The target is an ArsR family transcriptional regulator. The site combines a helix ending at A70, A71 and R72, the turn at G73, a strand carrying R76 and K78, a patch around T89, R90 and L91, and a loop from G98 to E104 that is best followed in the sequence itself.

Target: MRNLDPASLDAAALLEAATAATNRSVRAWILRLLRWGAGASNSETLTGLLETIGLRLPRATVEIQGQWLAARGYVRIKQFEHVSVYELTRLGDEVGRGVVVDPEVTPIRLADVEDDEAVLAAVRAPPRPFG

Starting nanobody: QVKLQQSGGGLVQPGGSLRLSCAASESIAQDDIMGWYRQAPGNQRELVATINEEGEITYADSVKGRFTISRDNAKNTVYLQMNNLEPGDTAVYYCNLNDDKKEDDDDMYWGQGTQVTVSS

Co-folded model of the target and the binder:
């Protein structure tokens, strides 16, 4: 019976809930970071910015969330050979600010953003050349 | 300038059905997304469903299995079939168009709203 752990169903439910909560937060952060970065960014830059605020995610995971946002009209995606560029839509800006509600996007309160200056500096840094 | 004209709605008993329609005044650009949102008194406007030109659909969890969004690209029209309605579905329903070709704040349009009331 070691192959079947009675507590494994509870652990799987907790992992699923934590993953969903993380996704809701990442989606909100992507929308906010795009707003602070003049409305557009690429997946490599977004991945680095998310890491700066403590969300260390593979670039592919960030791209999955970008595609999720695009499917709901919150961003537009332009594909280039080596990079995806994400553009914030007006609807996406309203959702990121909580003006329009999507339960799968958890709004970020500005009072909870401890290091606004560090985040703003990272967002305003010149983009690195494509390699 | 695109205008969205909504129709449908009204008063229905719990368990009933309604169909909402929203017609755009002009041909809709490629890669657009149309959707339905709703706003009950005292609440923020919230997502109900979206559909893109290719027919890819999203639903809010609260309406999955009860509501169906569809679109007719030849008529520039999006529909919302609402079945098994509950009192919690009472709201003003708004159509939205997110038009990819606009470069300014005019890339998003809202319909005029239609009241849906579910009451015993």
């Amino acid at each position: 019976m070691r192959n079947l752990d009675p507590a494994s169903l509870d652990a799987a439910a907790l992992l699923e809930a934590a993953t969903a909560a993380t996704n809701r937060s990442v989606r909100a952060w992507i929308l906010r970071l795009l707003r602070w970065g003049a409305g557009a960014s690429n997946s490599e830059t977004l991945t680095g910015l998310l890491e700066t605020i403590g969300l260390r995610l593979p670039r592919a995971t960030v791209e999955i969330q970008g595609q999720w946002l695009a499917a709901r009209g919150y961003v537009r995606i332009k594909q280039f050979e080596h990079v995806s560029v994400y553009e914030l839509t007006r609807l996406g800006d309203e959702v990121g600010r909580g003006v329009v509600v999507d339960p799968e996007v958890t709004p970020i309160r500005l009072a909870d953003v401890e290091d606004d200056e560090a985040v703003l500096a990272a967002v305003r840094a010149p983009p690195r050349p494509f390699g | 300038q695109v205008k969205l004209q909504q129709s449908g709605g009204g008063l229905v008993q719990p368990g009933g059905s309604l169909r909402l329609s929203c017609a755009a005044s002009e041909s809709i650009a490629q890669d657009d997304i149309m959707g339905w949102y709703r706003q009950a008194p005292g609440n923020q406007r919230e997502l109900v469903a979206t559909i893109n030109e290719e027919g890819e659909i999203t639903y809010a969890d609260s309406v999955k299995g009860r509501f169906t969004i569809s679109r007719d690209n030849a008529k520039n029209t999006v529909y919302l079939q609402m079945n098994n309605l509950e009192p919690g579905d009472t709201a003003v329903y708004y159509c939205n168009l997110n038009d990819d070709k606009k470069e300014d704040d005019d890339d998003m349009y809202w319909g005029q709203g239609t009241q849906v009331t579910v009451s015993s």

Numbering is sequential along each chain rather than by an antibody scheme. All structures and binding outcomes here are predicted, not measured.

The nanobody's framework holds the target loop: Y37 rests on target V100, while R45 and L47 make backbone hydrogen bonds with target V101. An acidic CDR3 gathers around target R76. Each trial mutates the best nanobody so far, the incumbent.

Trial 1 is I33R+N98L. In CDR1, I33 grazes target A70 through G73; in CDR3, N98 hydrogen-bonds to target R76 and the G73 backbone. The predicted consequence is a loss of binding. R33 bonds to the target A70 backbone, and L98 lies against target G73 and T89. Arginine may be unwelcome near this basic surface, but the pair doesn't separate the causes.

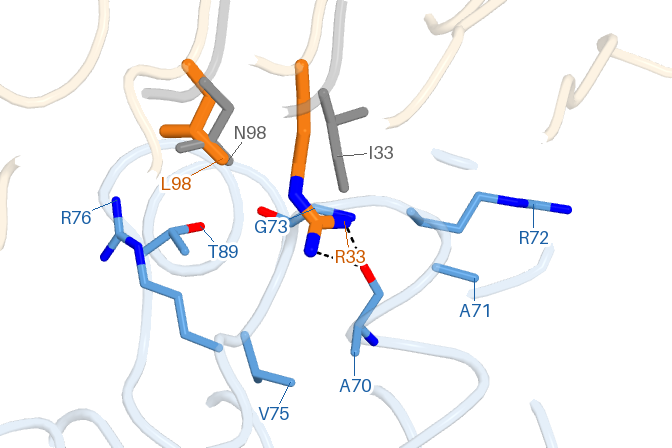
I33R+N98L near target A70, G73 and R76, with old side chains gray, new ones orange and target residues blue. These views use one predicted model apiece and draw its polar contacts as dashes; only those that persist from model to model count as bonds in the text.

Trial 2, D100W+D107Q, replaces the CDR3 aspartates that form salt bridges with target R76. It appears to impair modeled binding severely. No reliable complex emerges, perhaps because both of the arginine's charge partners go at once.

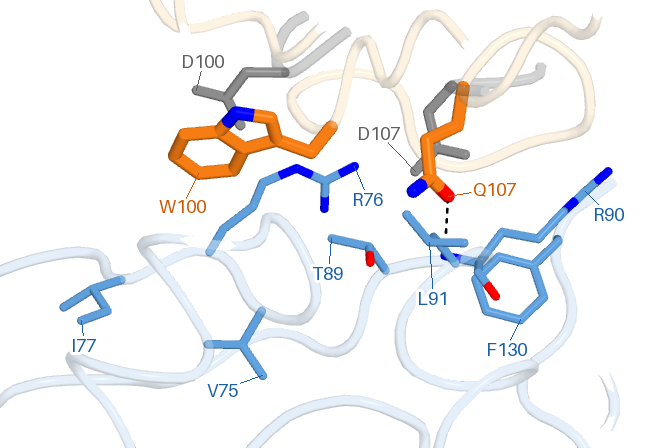
D100W+D107Q beside target R76, T89 and R90.

Trial 3, I33R+D105G, alters light contacts with the target's A70 to G73 stretch and, from CDR3, target R90. The variant is predicted to perform far worse than the incumbent. Its placement is uncertain; the arginine is again suspect, though glycine could also loosen CDR3.

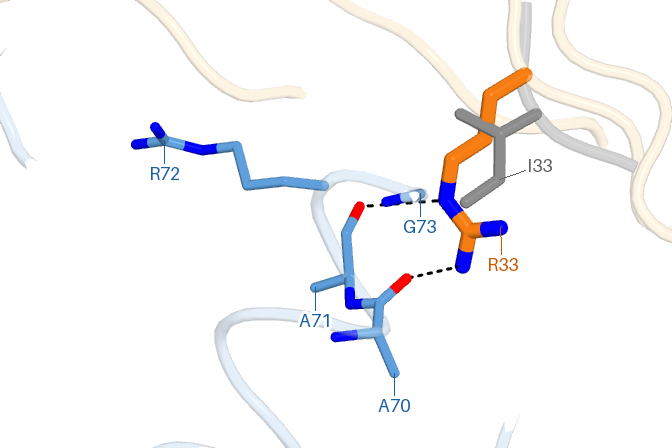
I33R facing target A70 through G73.

Trial 4 is T58N+D107E. In CDR2, T58 leans on target R72, while D107 pairs with target R76. The computed result is a loss. N58 still meets the same arginine, but E107 has no stable partner, suggesting that the salt bridge depends on length as well as charge.

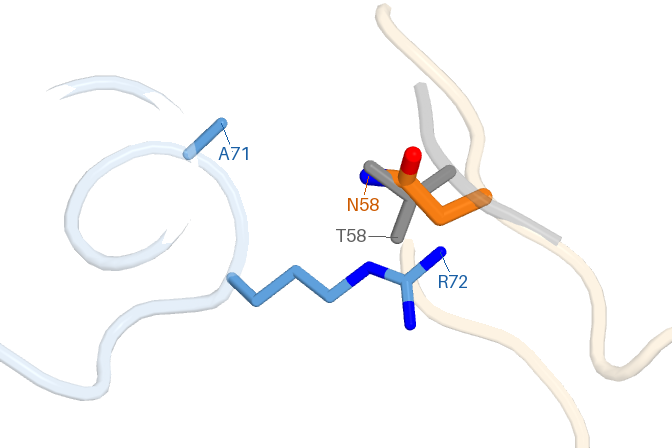
T58N beside target A71 and R72.

Trial 5, T50L+N98F, enlarges a CDR2 residue skimming target A71 and R72 and the asparagine bonded to target G73 and R76. Modeled binding appears badly impaired. The nanobody finds no convincing position, possibly because one or both side chains crowd the interface.

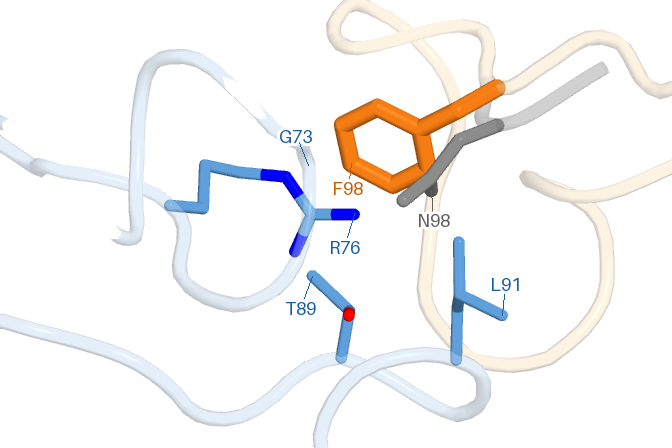
N98F among target G73, R76, T89 and L91.

Trial 6, D100E+D107L, changes both acidic partners of target R76. In prediction it falls far below the incumbent. There is no trustworthy structure, but a longer acid at 100 seemingly cannot stand in for the aspartate pair.

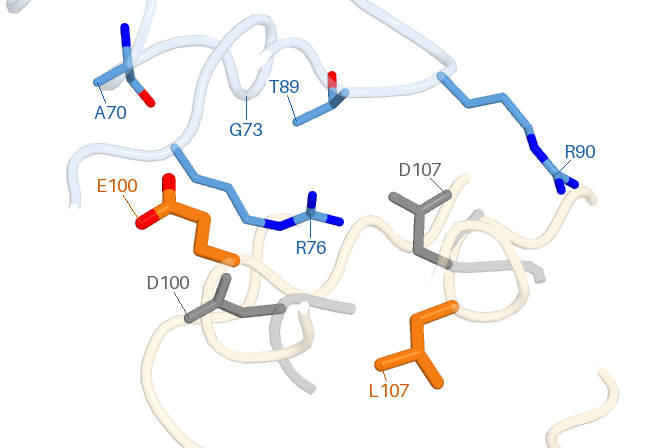
D100E+D107L around target R76.

Trial 7, N98Y+D107Y, puts tyrosines where a hydrogen bond and a salt bridge reach target R76. The expected effect on binding is a large loss. The complex is poorly defined, plausibly because two rings add bulk while removing a charge.

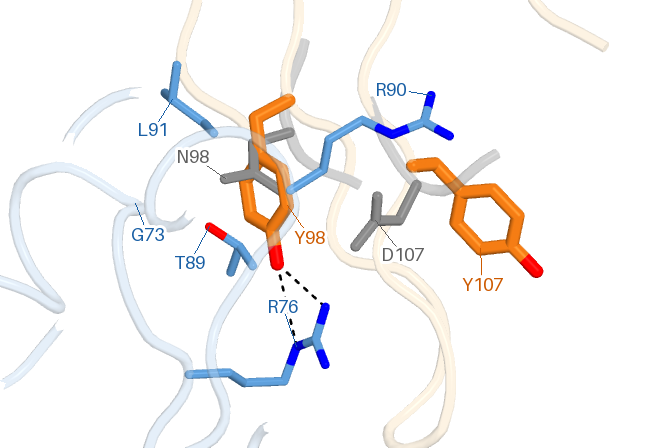
N98Y+D107Y near target R76, T89 and R90.

Trial 8, N98V+D107R, replaces the same partners of target R76. It appears to weaken predicted binding drastically. No dependable arrangement forms, and repulsion between binder R107 and target R76 or R90 is a reasonable guess.

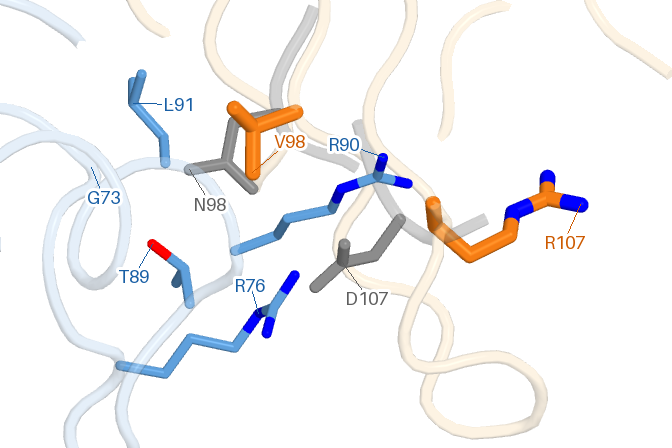
N98V+D107R near target G73, R76 and R90.

Trial 9, I33D+Y59E, introduces acids at CDR1 and CDR2 positions that only brush the target around R72. The model puts it far behind the incumbent. Without a credible complex the cause is unclear, but adding acids near an arginine evidently guarantees nothing.

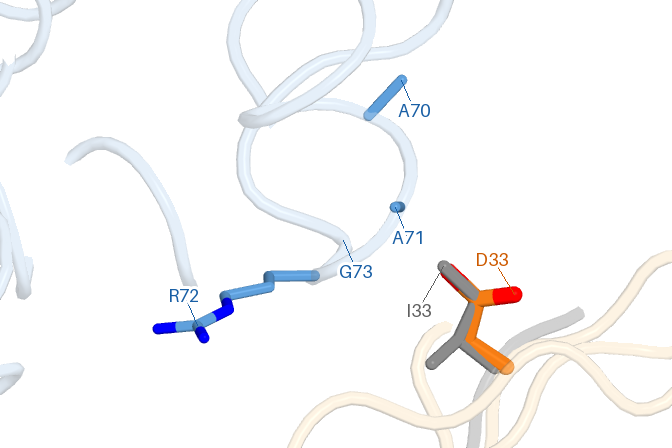
I33D overlaid on the earlier pose, by target A70 through G73.

Trial 10, T58W+Y59T, changes CDR2 neighbors that respectively rest on and graze target R72. A large predicted loss follows. The binding mode is unresolved; tryptophan may be too big, or Y59 may help support CDR2.

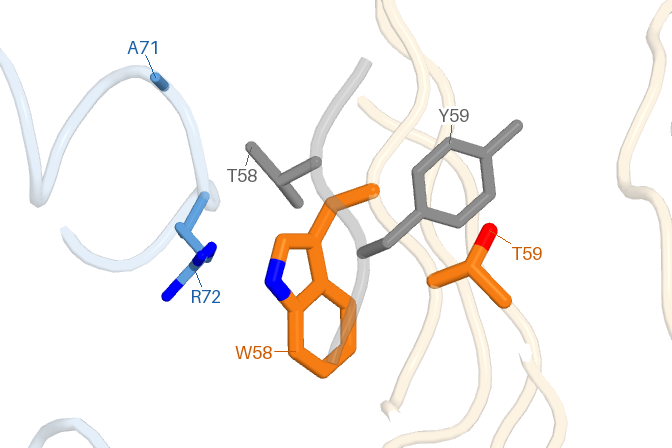
T58W+Y59T beside target A71 and R72.

Trial 11 is N98L+D105E. N98 bonds to target G73 and R76, and D105 hardly reaches target R90. The pair appears to enhance modeled binding, and both mutations enter the new incumbent. L98 nestles against target G73, R76 and T89, while E105 stays peripheral. Nonpolar packing is a plausible reason, and would point to I33R as the trouble in trial 1, although neither mutation here is tested alone.

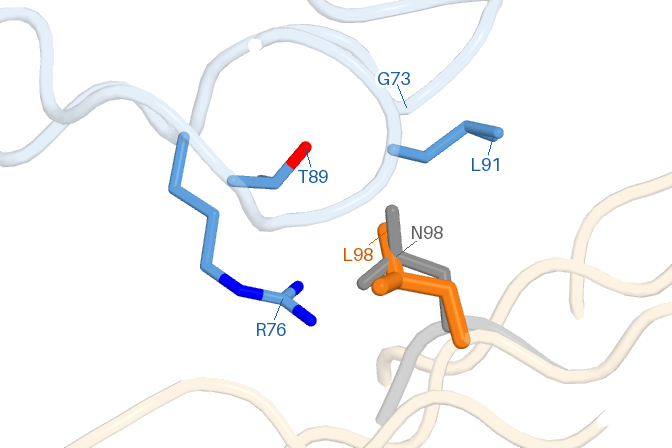
N98L among target G73, R76, T89 and L91.

Trial 12, T58D+D100M, alters the contact with target R72 and a salt bridge to target R76. The variant is computed to do far worse than the new incumbent. It cannot be placed reliably, so no contacts tell us which mutation is responsible.

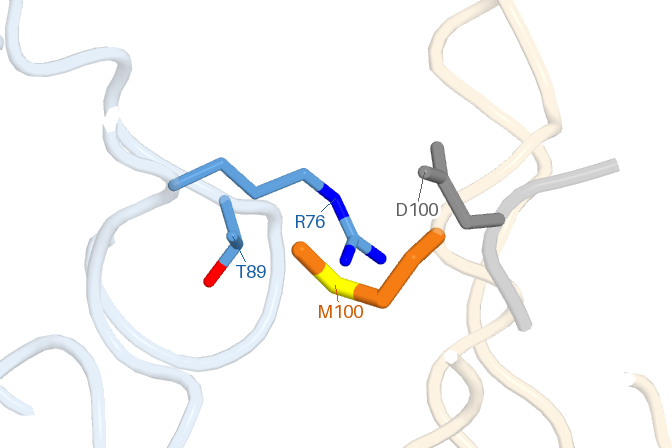
D100M overlaid on the earlier pose, near target R76 and T89.

Trial 13, E105W+D106R, replaces two CDR3 acids at the fringe of target R90. The predicted consequence is a heavy loss. W105 makes a backbone hydrogen bond with that arginine, and R106 remains marginal. These contacts don't explain the drop, though less favorable charge near a basic patch might.

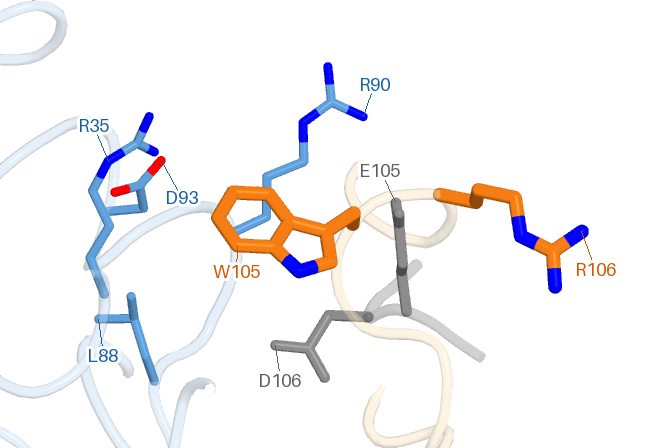
E105W+D106R near target R90 and D93, with the old binder overlaid on the new pose.

Trial 14 is T50Y+L98H. T50 skims target A71 and R72, and L98 sits against target G73, R76 and T89. Computed binding appears greatly impaired. No clear docking emerges; tyrosine may crowd the target helix, and histidine may be a poor substitute for aliphatic leucine.

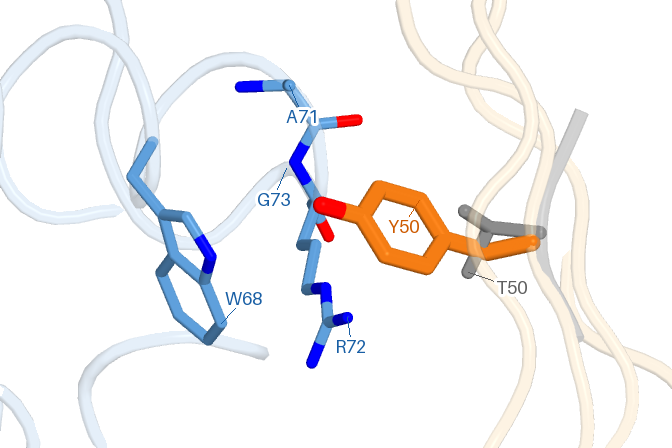
T50Y overlaid on the earlier pose, by target W68, A71 and R72.

Trial 15, D100W+M108Q, changes an acid paired with target R76 and the CDR3 methionine lying on target R90 and L91. It fares far worse than the incumbent in prediction. W100 meets target R76 and T89, while Q108 touches target L91 and hydrogen-bonds to target E94. Those contacts may not repay extra bulk at 100 or lost hydrophobicity at 108.

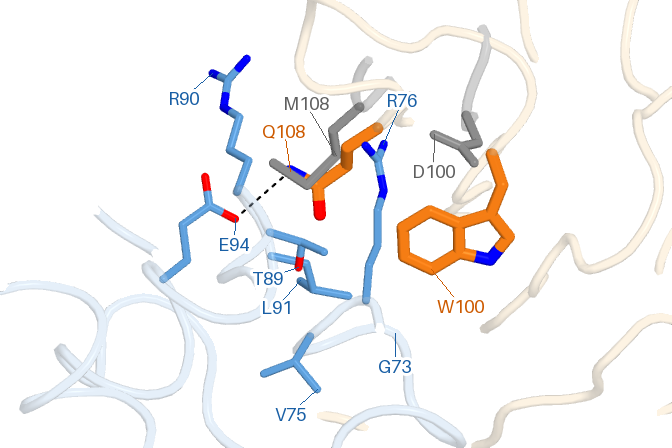
D100W+M108Q with target R76, T89, L91 and E94.

Trial 16, D100E+D106F, lengthens an acid bridging to target R76 and replaces one just reaching target R90. The modeled effect is a loss. E100 makes a backbone hydrogen bond in place of the salt bridge, and F106 finds little to touch, so both side chains may be left without useful partners.

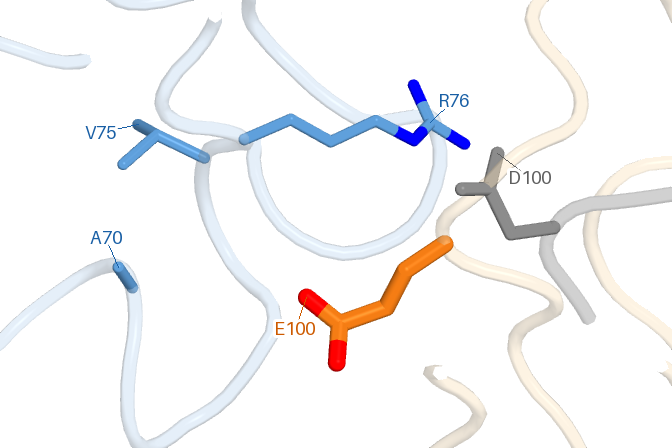
D100E near target A70, V75 and R76.

Trial 17, D100L+M108L, again changes the acid at target R76 and the methionine on target R90 and L91. It appears to enhance predicted binding, and both mutations are carried forward. L108 keeps the methionine's partners. L100 gives up the salt bridge, but it, D99 and K102 make backbone hydrogen bonds with target R76, and E103 gains a salt bridge to target K78. CDR3 probably settles better along the target strand, though neither leucine can be credited alone.

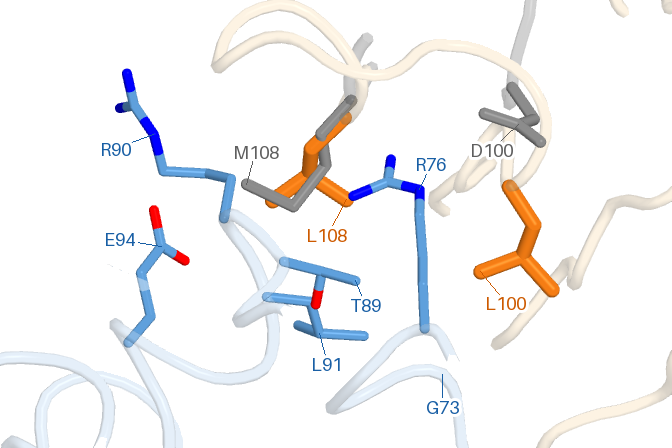
D100L+M108L with target R76, R90 and L91.

Trial 18 is T58L+L100I. T58 rests on target R72, and L100 has a backbone bond with target R76. Predicted binding is about on par with the incumbent, which stays. L58 keeps the contact with target R72, and I100 lies against target R76, but the backbone bonds from D99 and K102 disappear. Packing may roughly offset the lost bonds.

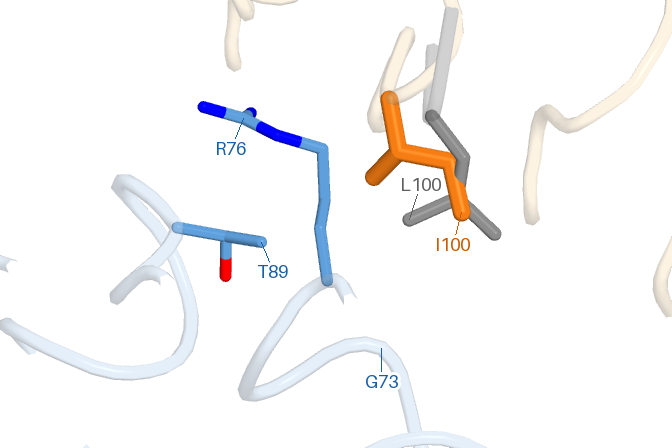
L100I near target G73, R76 and T89.

The best design overall is N98L+D100L+D105E+M108L, which has a confidently modeled interface and is predicted to bind better than the start.

Final nanobody: QVKLQQSGGGLVQPGGSLRLSCAASESIAQDDIMGWYRQAPGNQRELVATINEEGEITYADSVKGRFTISRDNAKNTVYLQMNNLEPGDTAVYYCNLLDLKKEDEDDLYWGQGTQVTVSS

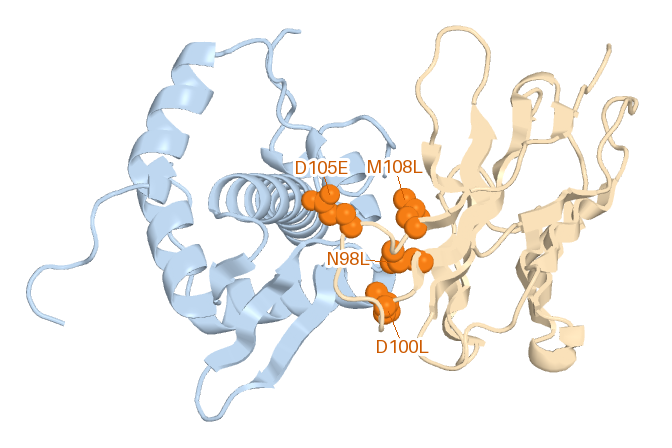
The final complex, with the target pale blue, the binder pale orange and the mutated side chains as orange spheres.

The predictions favor a binder that holds this target in two places. Framework residues Y37 and W110 cover target V100, and Q44 through L47 run alongside target V101, an arrangement no mutation tests. In CDR3, the favored combination has medium aliphatic side chains: leucine at 98 against target G73, T89 and L91, at 108 against target R90 and L91, and at 100, where backbone bonding to target R76 can replace a salt bridge and isoleucine also seems tolerated. Acids belong where they have partners, with D107 at target R76 and E103 at target K78. At 58, threonine or leucine appears to suit target R72.

The predictions argue against replacing D107, even with glutamate, against aromatic rings at 58, 98 or 100, and against charge at 33, extra bulk at 50, glutamine at 108 or arginine in CDR3's acidic stretch. Each warning comes from paired mutations, so the blame on any single residue remains an inference.